# Nanobody design against the ribonuclease VapC: notes on the interface

## The site

This site sets a mixed chemical problem. A helix offers greasy side chains beside small polar ones, and a nearby loop adds a proline, leucines and an acidic residue. A binder has to cover the greasy parts and still satisfy the polar groups in between.

The target is the ribonuclease VapC from Actinomycetes, the toxin half of a toxin–antitoxin pair. The binder is a nanobody. Both chains are numbered sequentially, so the numbers do not follow antibody schemes. Every structure and outcome below was computed, not measured, and whether any of these designs really binds is unknown.

Target sequence: MSKLAAPRHVLLDTSVLIDYTDVRSTLPDEAEAAISAVSLAELAAGLHSTRDPINQARRQLRFQWVAKSFNPLAFDAETANVYGSLAFLIDQIGRKPRGRIADLQIAATAVQHSLPLYTRNPHDFKGLEPLLNVVAV

Starting nanobody: QVQLQESGGGLVQAGGSLRLSCAGSGRTSLVVVDAWFRQAPGKEREFVSSISSEGDPTVYRDSVKGRFTIARDNAANAVYLQMNSLKPEDTAVYYCAAINFDIRAIYWGQGTQVTVSS

This is the structural model for those sequences.
């Protein structure tokens, strides 16, 4: 068996959830996908960020589908400590954070559970490579 | 206090090889990631490779995979970066770093210049 076997467990960030139908063919077929509870929170908050009733309905359906379909991993005290370590790393290499605060929280969830993070926006996670395996999709 | 000193940089022709060394004193403790970063003039410092003291895999930036190899010698308290098939775009100051994420400490070396001419 190859040392580089496909991952059995992966974490999907919010961008992958939003574009899921577009990217599902690029995800490992046999992998169990988890999400961060932070992604659920982002999707839930997004229900209120549009005044268009058609978009509100689409966002509601997506939120419900995501909540039913994926195992949400909690952001707990251990996750918060990992988040602090990622923030420290970004500061020490002289980068300004490129992504949203939620991106770093989702990254902390991936690091806590030793999961590869699948994203549409890999540039948001540059600098975290000592701790985080980022897979662009 | 951790003190790191890089060596092995220099001028080399494209396609050539260099081996960088990072000697440490006062290197601490429980879980340490050793890493190499590099910085070209006018650019941000960028990750090159890392190795963990405790069973994590080696990690490489995509542009150096297959050409660079990181290795650790715990008895010598040293980390190495073997750089093969060097390209002009590898020209930079290379820094070693010892990182302890549990206490949020990172220790940088002073850097060694690598220049790759065509």
């Amino acid at each position: 068996m190859s040392k580089l076997a496909a991952p059995r467990h992966v974490l999907l960030d919010t961008s992958v959830l939003i574009d899921y139908t577009d990217v599902r063919s690029t995800l490992p077929d046999e992998a169990e996908a988890a999400i961060s509870a932070v992604s659920l929170a982002e999707l839930a908050a997004g229900l209120h960020s549009t005044r268009d009733p058609i978009n509100q309905a689409r966002r509601q359906l997506r939120f419900q589908w995501v909540a039913k379909s994926f195992n949400p991993l909690a952001f707990d005290a251990e996750t918060a400590n990992v988040y602090g370590s990622l923030a420290f790393l970004i500061d020490q290499i002289g980068r300004k954070p490129r992504g949203r605060i939620a991106d770093l929280q989702i990254a902390a969830t991936a690091v806590q559970h030793s999961l590869p993070l699948y994203t549409r926006n890999p540039h948001d996670f540059k600098g975290l490579e000592p701790l985080l395996n980022v897979v662009a999709v | 206090q951790v003190q790191l000193q890089e060596s092995g940089g220099g001028l080399v022709q494209a396609g050539g090889s260099l081996r960088l060394s990072c000697a440490g004193s006062g290197r601490t403790s429980l879980v340490v990631v050793d890493a190499w970063f590099r910085q070209a003039p006018g650019k941000e410092r960028e990750f090159v490779s890392s190795i963990s003291s405790e069973g994590d895999p080696t990690v490489y930036r995509d542009s150096v995979k297959g050409r660079f190899t990181i290795a650790r010698d715990n008895a010598a308290n040293a980390v190495y970066l073997q750089m093969n098939s060097l390209k002009p775009e590898d020209t930079a100051v290379y820094y070693c770093a010892a990182i302890n994420f549990d206490i949020r400490a990172i220790y940088w070396g002073q850097g060694t210049q690598v220049t790759v001419s065509s």

On the target, N81, V82, G84, S85, F88, L89, Q92 and I93 lie on helices, while R95, E129, P130 and L131 lie in loops. In the starting model, the binder's framework residues F37 and W108 packed on I93, F47 packed on E129 and P130, and E44 formed a salt bridge with R95. The CDR3 residues F101, R104 and I106 covered the helix from N81 to Q92, and F101 also reached L131. This design was the first template.

## CDR3 position 101 and its surroundings

Round 1 combined S53L in CDR2 with F101V in CDR3. S53 had no steady contact with the target. F101 made a backbone hydrogen bond to S85 and packed on S85, L89 and L131. The computed verdict was neutral for binding, so the template stayed. V101 kept the backbone bond and the packing on S85 and L131 but lost L89, probably because valine is smaller. L53 still found no steady partner.

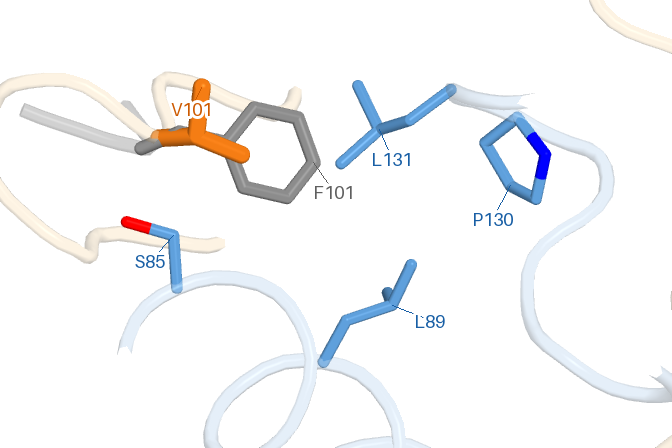
F101V near target residues S85, L89, P130 and L131, with the old side chain in gray, the new one in orange and the target in blue. These views use one predicted model apiece and draw its polar contacts as dashes; the text follows the consensus of the predictions, so the two can differ.

Round 2 combined V33D in CDR1 with F101W and I106V in CDR3. V33 only grazed P130, F101 made the contacts described above, and I106 packed on F88 and Q92. The set was predicted to make binding weaker, and the template stayed. The model found no settled placement for the variant, so there were no new contacts to read. A charge on D33 beside nonpolar P130 may have hurt, but the larger W101 is also a suspect.

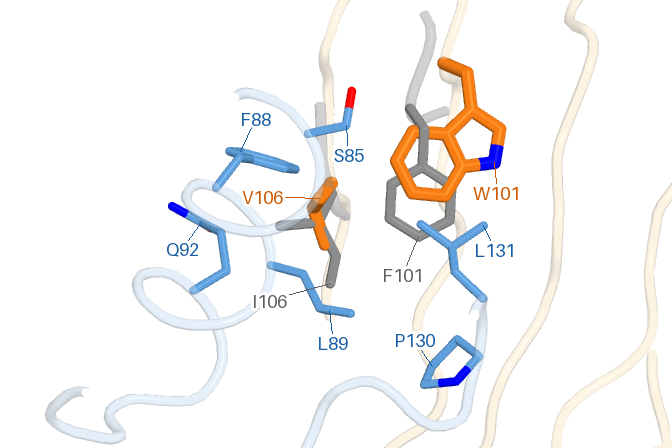
F101W and I106V laid onto the earlier design's pose, with target residues S85, F88, L89, Q92, P130 and L131.

Round 3 combined S50G in CDR2 with F101L and I106V. S50 touched P130 only lightly, while F101 and I106 held their usual places. Recognition of the target was predicted to continue unaltered, and the template was kept. L101 retained the backbone bond to S85 and the packing on S85 and L131, V106 still packed on F88 and Q92, and G50 had no steady contact. The likely reason is that both CDR3 replacements were still nonpolar and of moderate size.

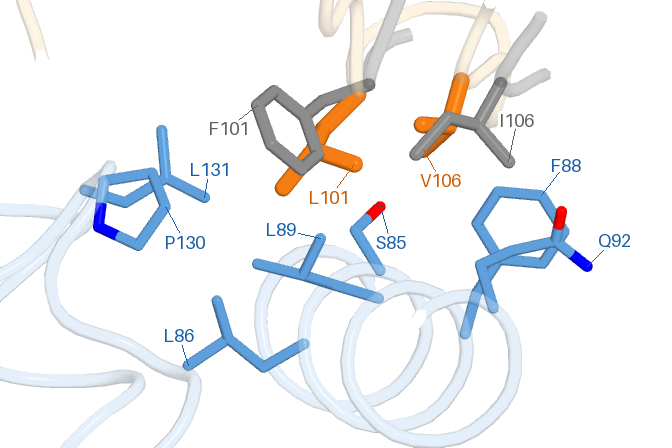
F101L and I106V, with target residues S85, L86, F88, L89, Q92, P130 and L131.

## CDR1 and CDR2 beside the P130 loop

Round 4 combined V31S and V33T in CDR1 with P57R in CDR2. V31 and P57 had no steady contact, and V33 grazed P130. In silico, the set should raise affinity for the target, so all three changes were carried forward. The side chain of R57 now hydrogen-bonded to the backbone of P130. S50 packed on P130 and V59 on E129, while F101 no longer packed on S85. T33 still only grazed P130. Arginine's long polar side chain probably helped by reaching the loop, though the three changes were not separated.

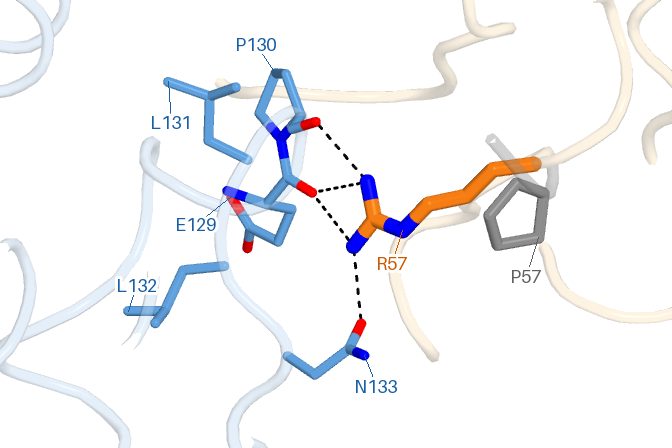
P57R, with target residues E129, P130, L131, L132 and N133.

## CDR3 along the S85 helix

Round 5 combined F101V with R104N. In the new template, F101 kept its backbone bond to S85 and packed on L89 and L131. The side chain of R104 hydrogen-bonded to N81, including its backbone, and packed on G84, S85 and F88. The effect was predicted to be favorable for binding, and both changes entered the template. N104 now hydrogen-bonded through its side chain to S85, including its backbone, and V101 made a backbone bond to N81 while packing on S85 and L131. T33, A35 and F37 gained packing on P130, while V59 lost E129 and I106 lost Q92. Asparagine is shorter than arginine and uncharged, which may suit a close polar partner such as S85.

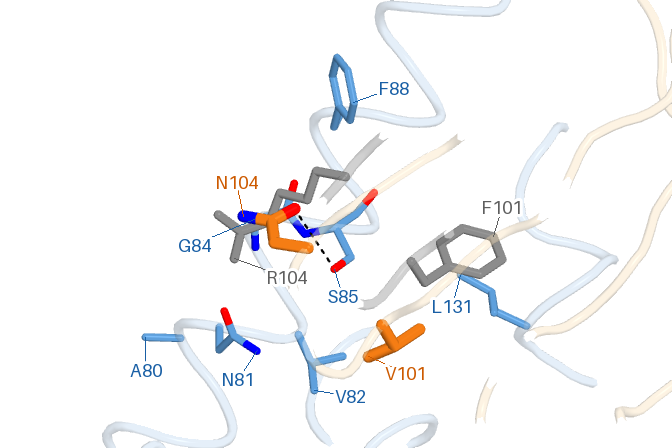
R104N and F101V, with target residues A80, N81, V82, G84, S85, F88 and L131.

Round 6 combined I99R with D102E. I99 packed on L89, P130 and L131, and D102 grazed N81. The computed verdict was strongly destabilizing for binding, and the template stayed. No reliable pose emerged. The likeliest fault is the charge of R99 among nonpolar neighbors, although D102E was not tested alone.

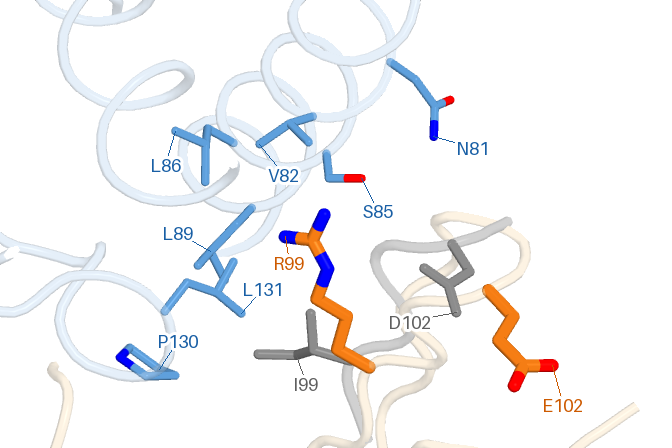
I99R and D102E laid onto the earlier design's pose, with target residues N81, V82, S85, L86, L89, P130 and L131.

Round 7 combined N100S, N104G and I106L. N100 had no steady contact, N104 held S85 by hydrogen bonds and packing, and I106 packed on F88 and L89. Binding was predicted to become much weaker, and the template stayed. G104 left only light touches on N81, S85 and F88, and S100 merely brushed S85. L106 added Q92 to its packing, and T33 gained L131, but R45 lost its packing on I93. Glycine has no side chain with which to replace the lost hydrogen bonds, a plausible main cost.

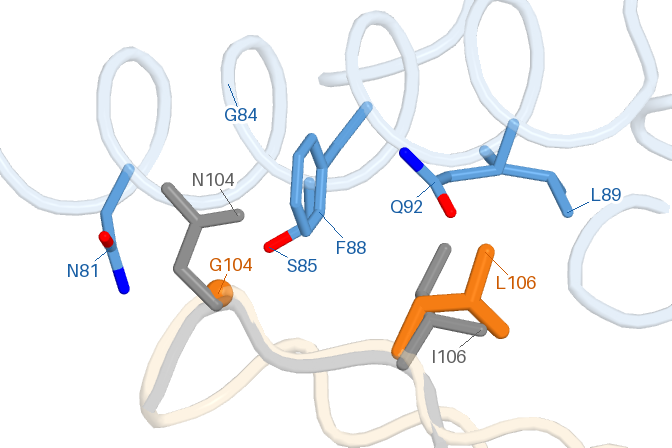
I106L and N104G, with target residues N81, G84, S85, F88, L89 and Q92.

Round 8 combined D102P with I106L. D102 grazed N81, and I106 packed on F88 and L89. Should both be made, recognition of the target was predicted to deteriorate, so the template stayed. Yet P102 made a backbone hydrogen bond to N81, and L106 again packed on Q92 as well as F88 and L89. The contacts do not explain the predicted loss.

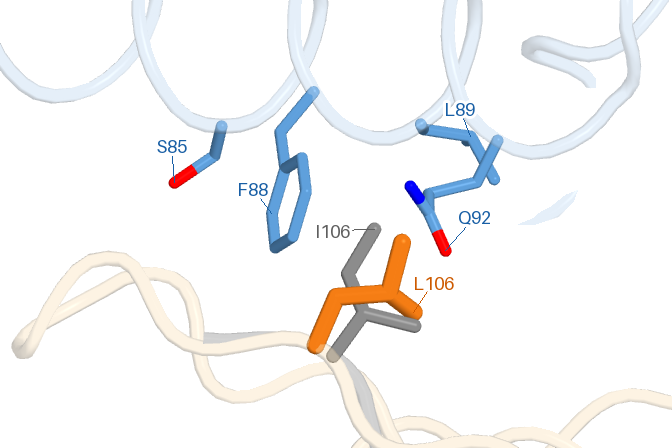
I106L, with target residues S85, F88, L89 and Q92.

## CDR2 and CDR1 together with CDR3

Round 9 combined S50T with N104D. S50 packed on P130, and N104 hydrogen-bonded to S85. In silico, the pair should lower affinity for the target by a wide margin, and the template stayed. The model could not place the variant with confidence. Aspartate is close to asparagine in size but negatively charged, so charge is the likelier problem at 104. A cost from the bulkier T50 cannot be excluded.

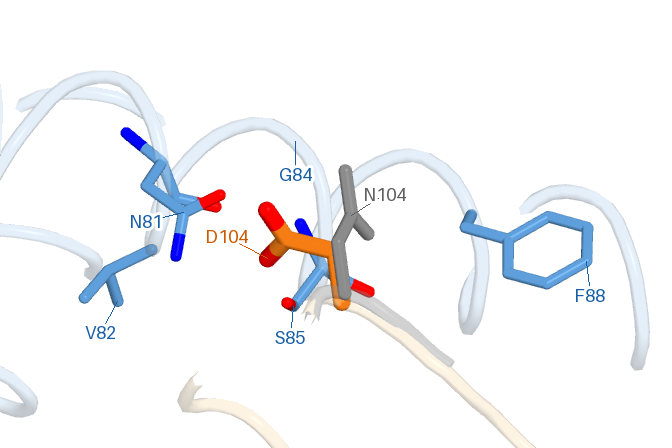
N104D laid onto the earlier design's pose, with target residues N81, V82, G84, S85 and F88.

Round 10 combined T33I with I99E. T33 packed on P130, and I99 packed on L89, P130 and L131. The predicted effect was highly unfavorable for binding, and the template stayed. Again no dependable pose came out. E99 carries the opposite charge to the R99 of round 6, which suggests that charge of either sign fits poorly among these nonpolar residues.

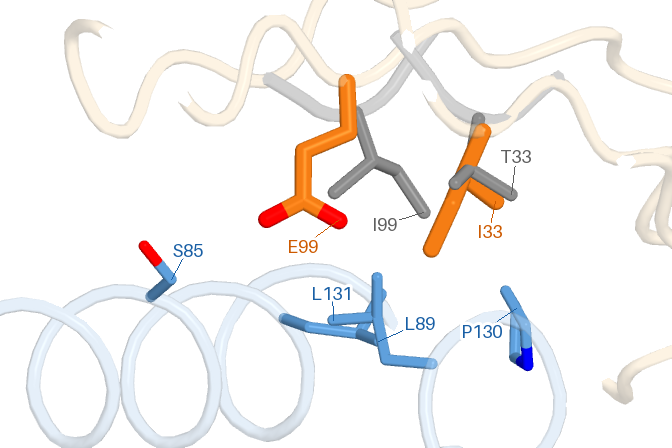
I99E and T33I laid onto the earlier design's pose, with target residues S85, L89, P130 and L131.

Round 11 combined D102L with I106N. D102 grazed N81, and I106 packed on F88 and L89. The computed verdict was strongly destabilizing for binding, and the template stayed. The whole pose shifted: N106 only brushed F88, and L102 lightly touched N81, V82 and Q112. T33 moved its packing from P130 to L131, A35 lost P130, and F37 lost I93, while F47 gained I93 and S52 gained P130. Polar asparagine is probably a poor match for F88 and L89.

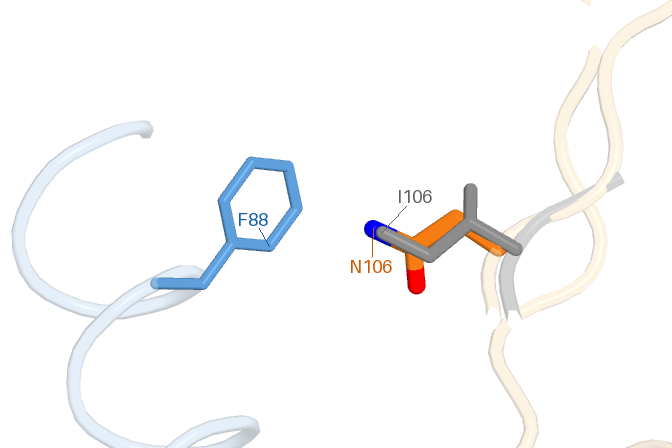
I106N beside target residue F88, with the old binder laid onto the new pose.

Round 12 combined T33P with I106K. T33 packed on P130, and I106 packed on F88 and L89. The pair was predicted to make binding much weaker, and the template stayed. The variant had no trustworthy pose. Lysine's charge against two nonpolar side chains is a reasonable suspect, with T33P unresolved.

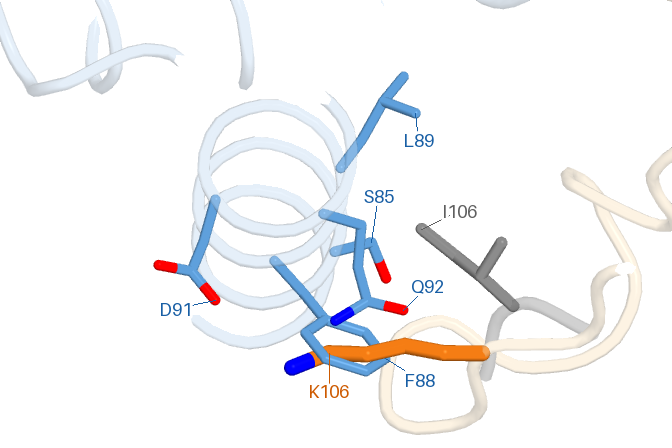
I106K laid onto the earlier design's pose, with target residues S85, F88, L89, D91 and Q92.

Round 13 combined S50I with V101R. S50 packed on P130, while V101 made a backbone bond to N81 and packed on S85 and L131. Recognition of the target was predicted to deteriorate sharply, and the template stayed. No firm placement was obtained. R101 puts a long, charged side chain where a small nonpolar one had sat, which may be the main fault, but I50 was also new.

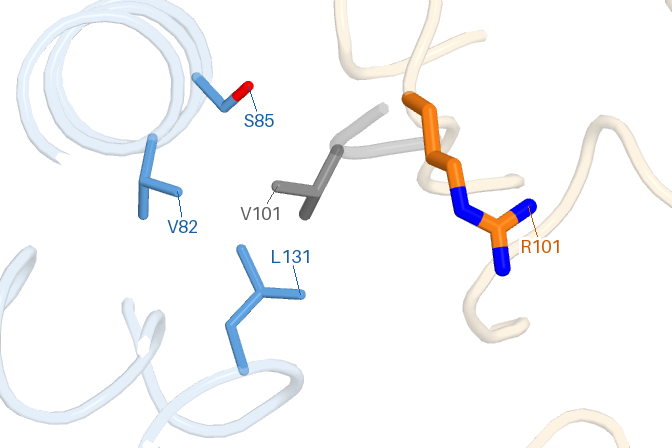
V101R laid onto the earlier design's pose, with target residues V82, S85 and L131.

Round 14 combined I99N with I106V. I99 packed on L89, P130 and L131, and I106 on F88 and L89. In silico, the pair should lower affinity for the target greatly, and the template stayed. The pose could not be trusted. N99 is uncharged, so polarity alone may be costly here. V106 is a weaker suspect, since it sat in the neutral set of round 3, albeit on an earlier template.

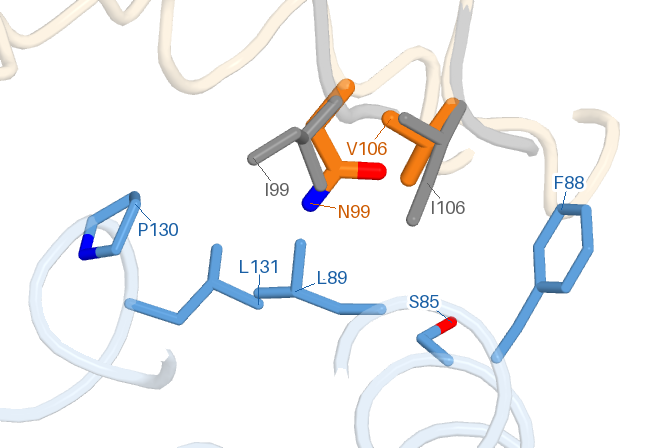
I99N and I106V laid onto the earlier design's pose, with target residues S85, F88, L89, P130 and L131.

## CDR1 and the N81 edge

Round 15 combined L30S in CDR1 with D102S in CDR3. L30 had no steady contact, and D102 grazed N81. The predicted effect was favorable for binding, and both changes were carried forward. S30 still touched nothing steadily, and S102 still grazed N81. The unchanged F37 and W108 gained packing on L89, which may contribute, but the changed positions themselves do not explain the gain.

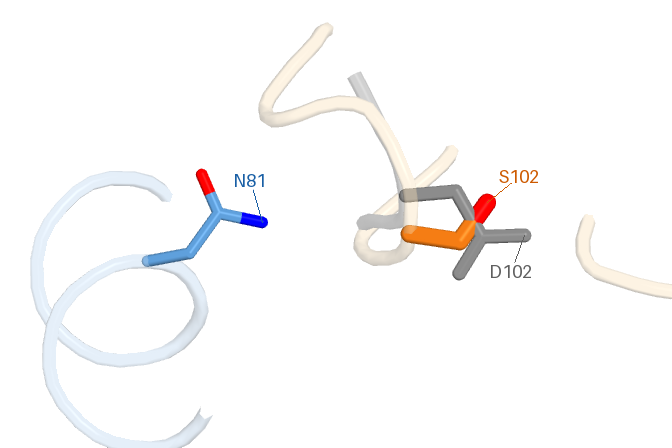
D102S beside target residue N81.

## The whole interface

The round 15 design was the overall best, predicted to bind far better than the start. It carries L30S, V31S, V33T, P57R, F101V, D102S and R104N. Its modelled interface is only moderately confident.

Final nanobody: QVQLQESGGGLVQAGGSLRLSCAGSGRTSSSVTDAWFRQAPGKEREFVSSISSEGDRTVYRDSVKGRFTIARDNAANAVYLQMNSLKPEDTAVYYCAAINVSINAIYWGQGTQVTVSS

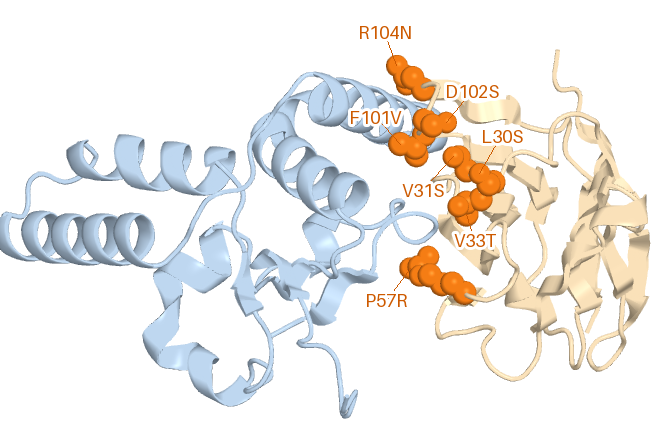
The whole final complex, with the target in pale blue, the binder in pale orange, and side chains that differ from the start as orange spheres.

## What this target wants from a binder

The predictions favor a nonpolar core. Binder residue 99 should stay greasy against P130 and L131: arginine, glutamate and asparagine all appeared in heavily losing sets. Residue 106 needs a nonpolar side chain for F88 and L89. Isoleucine is the safest choice, valine was once tolerated, and asparagine and lysine came with large predicted losses. Leucine gained contact with Q92 but appeared only in losing sets.

At 101, a modest nonpolar residue such as valine looks best, while tryptophan and arginine accompanied losses. At 104, asparagine suits S85, and neither glycine nor aspartate held up in the sets tried.

Around P130, the predictions favor threonine at 33, serine at 50 and arginine at 57, though the evidence for each is tied to other changes. Serine at 102 came with a gain, whereas glutamate, proline and leucine there came with losses, for reasons the contacts leave open.

F37, F47 and W108 supply framework packing, E44 pairs with R95, and R45 bonds backbone to backbone with I93. None of these was varied, so keeping them is the cautious choice. Above all, the predictions favor keeping charge away from L89, L131 and F88, and keeping the polar side chain that meets S85.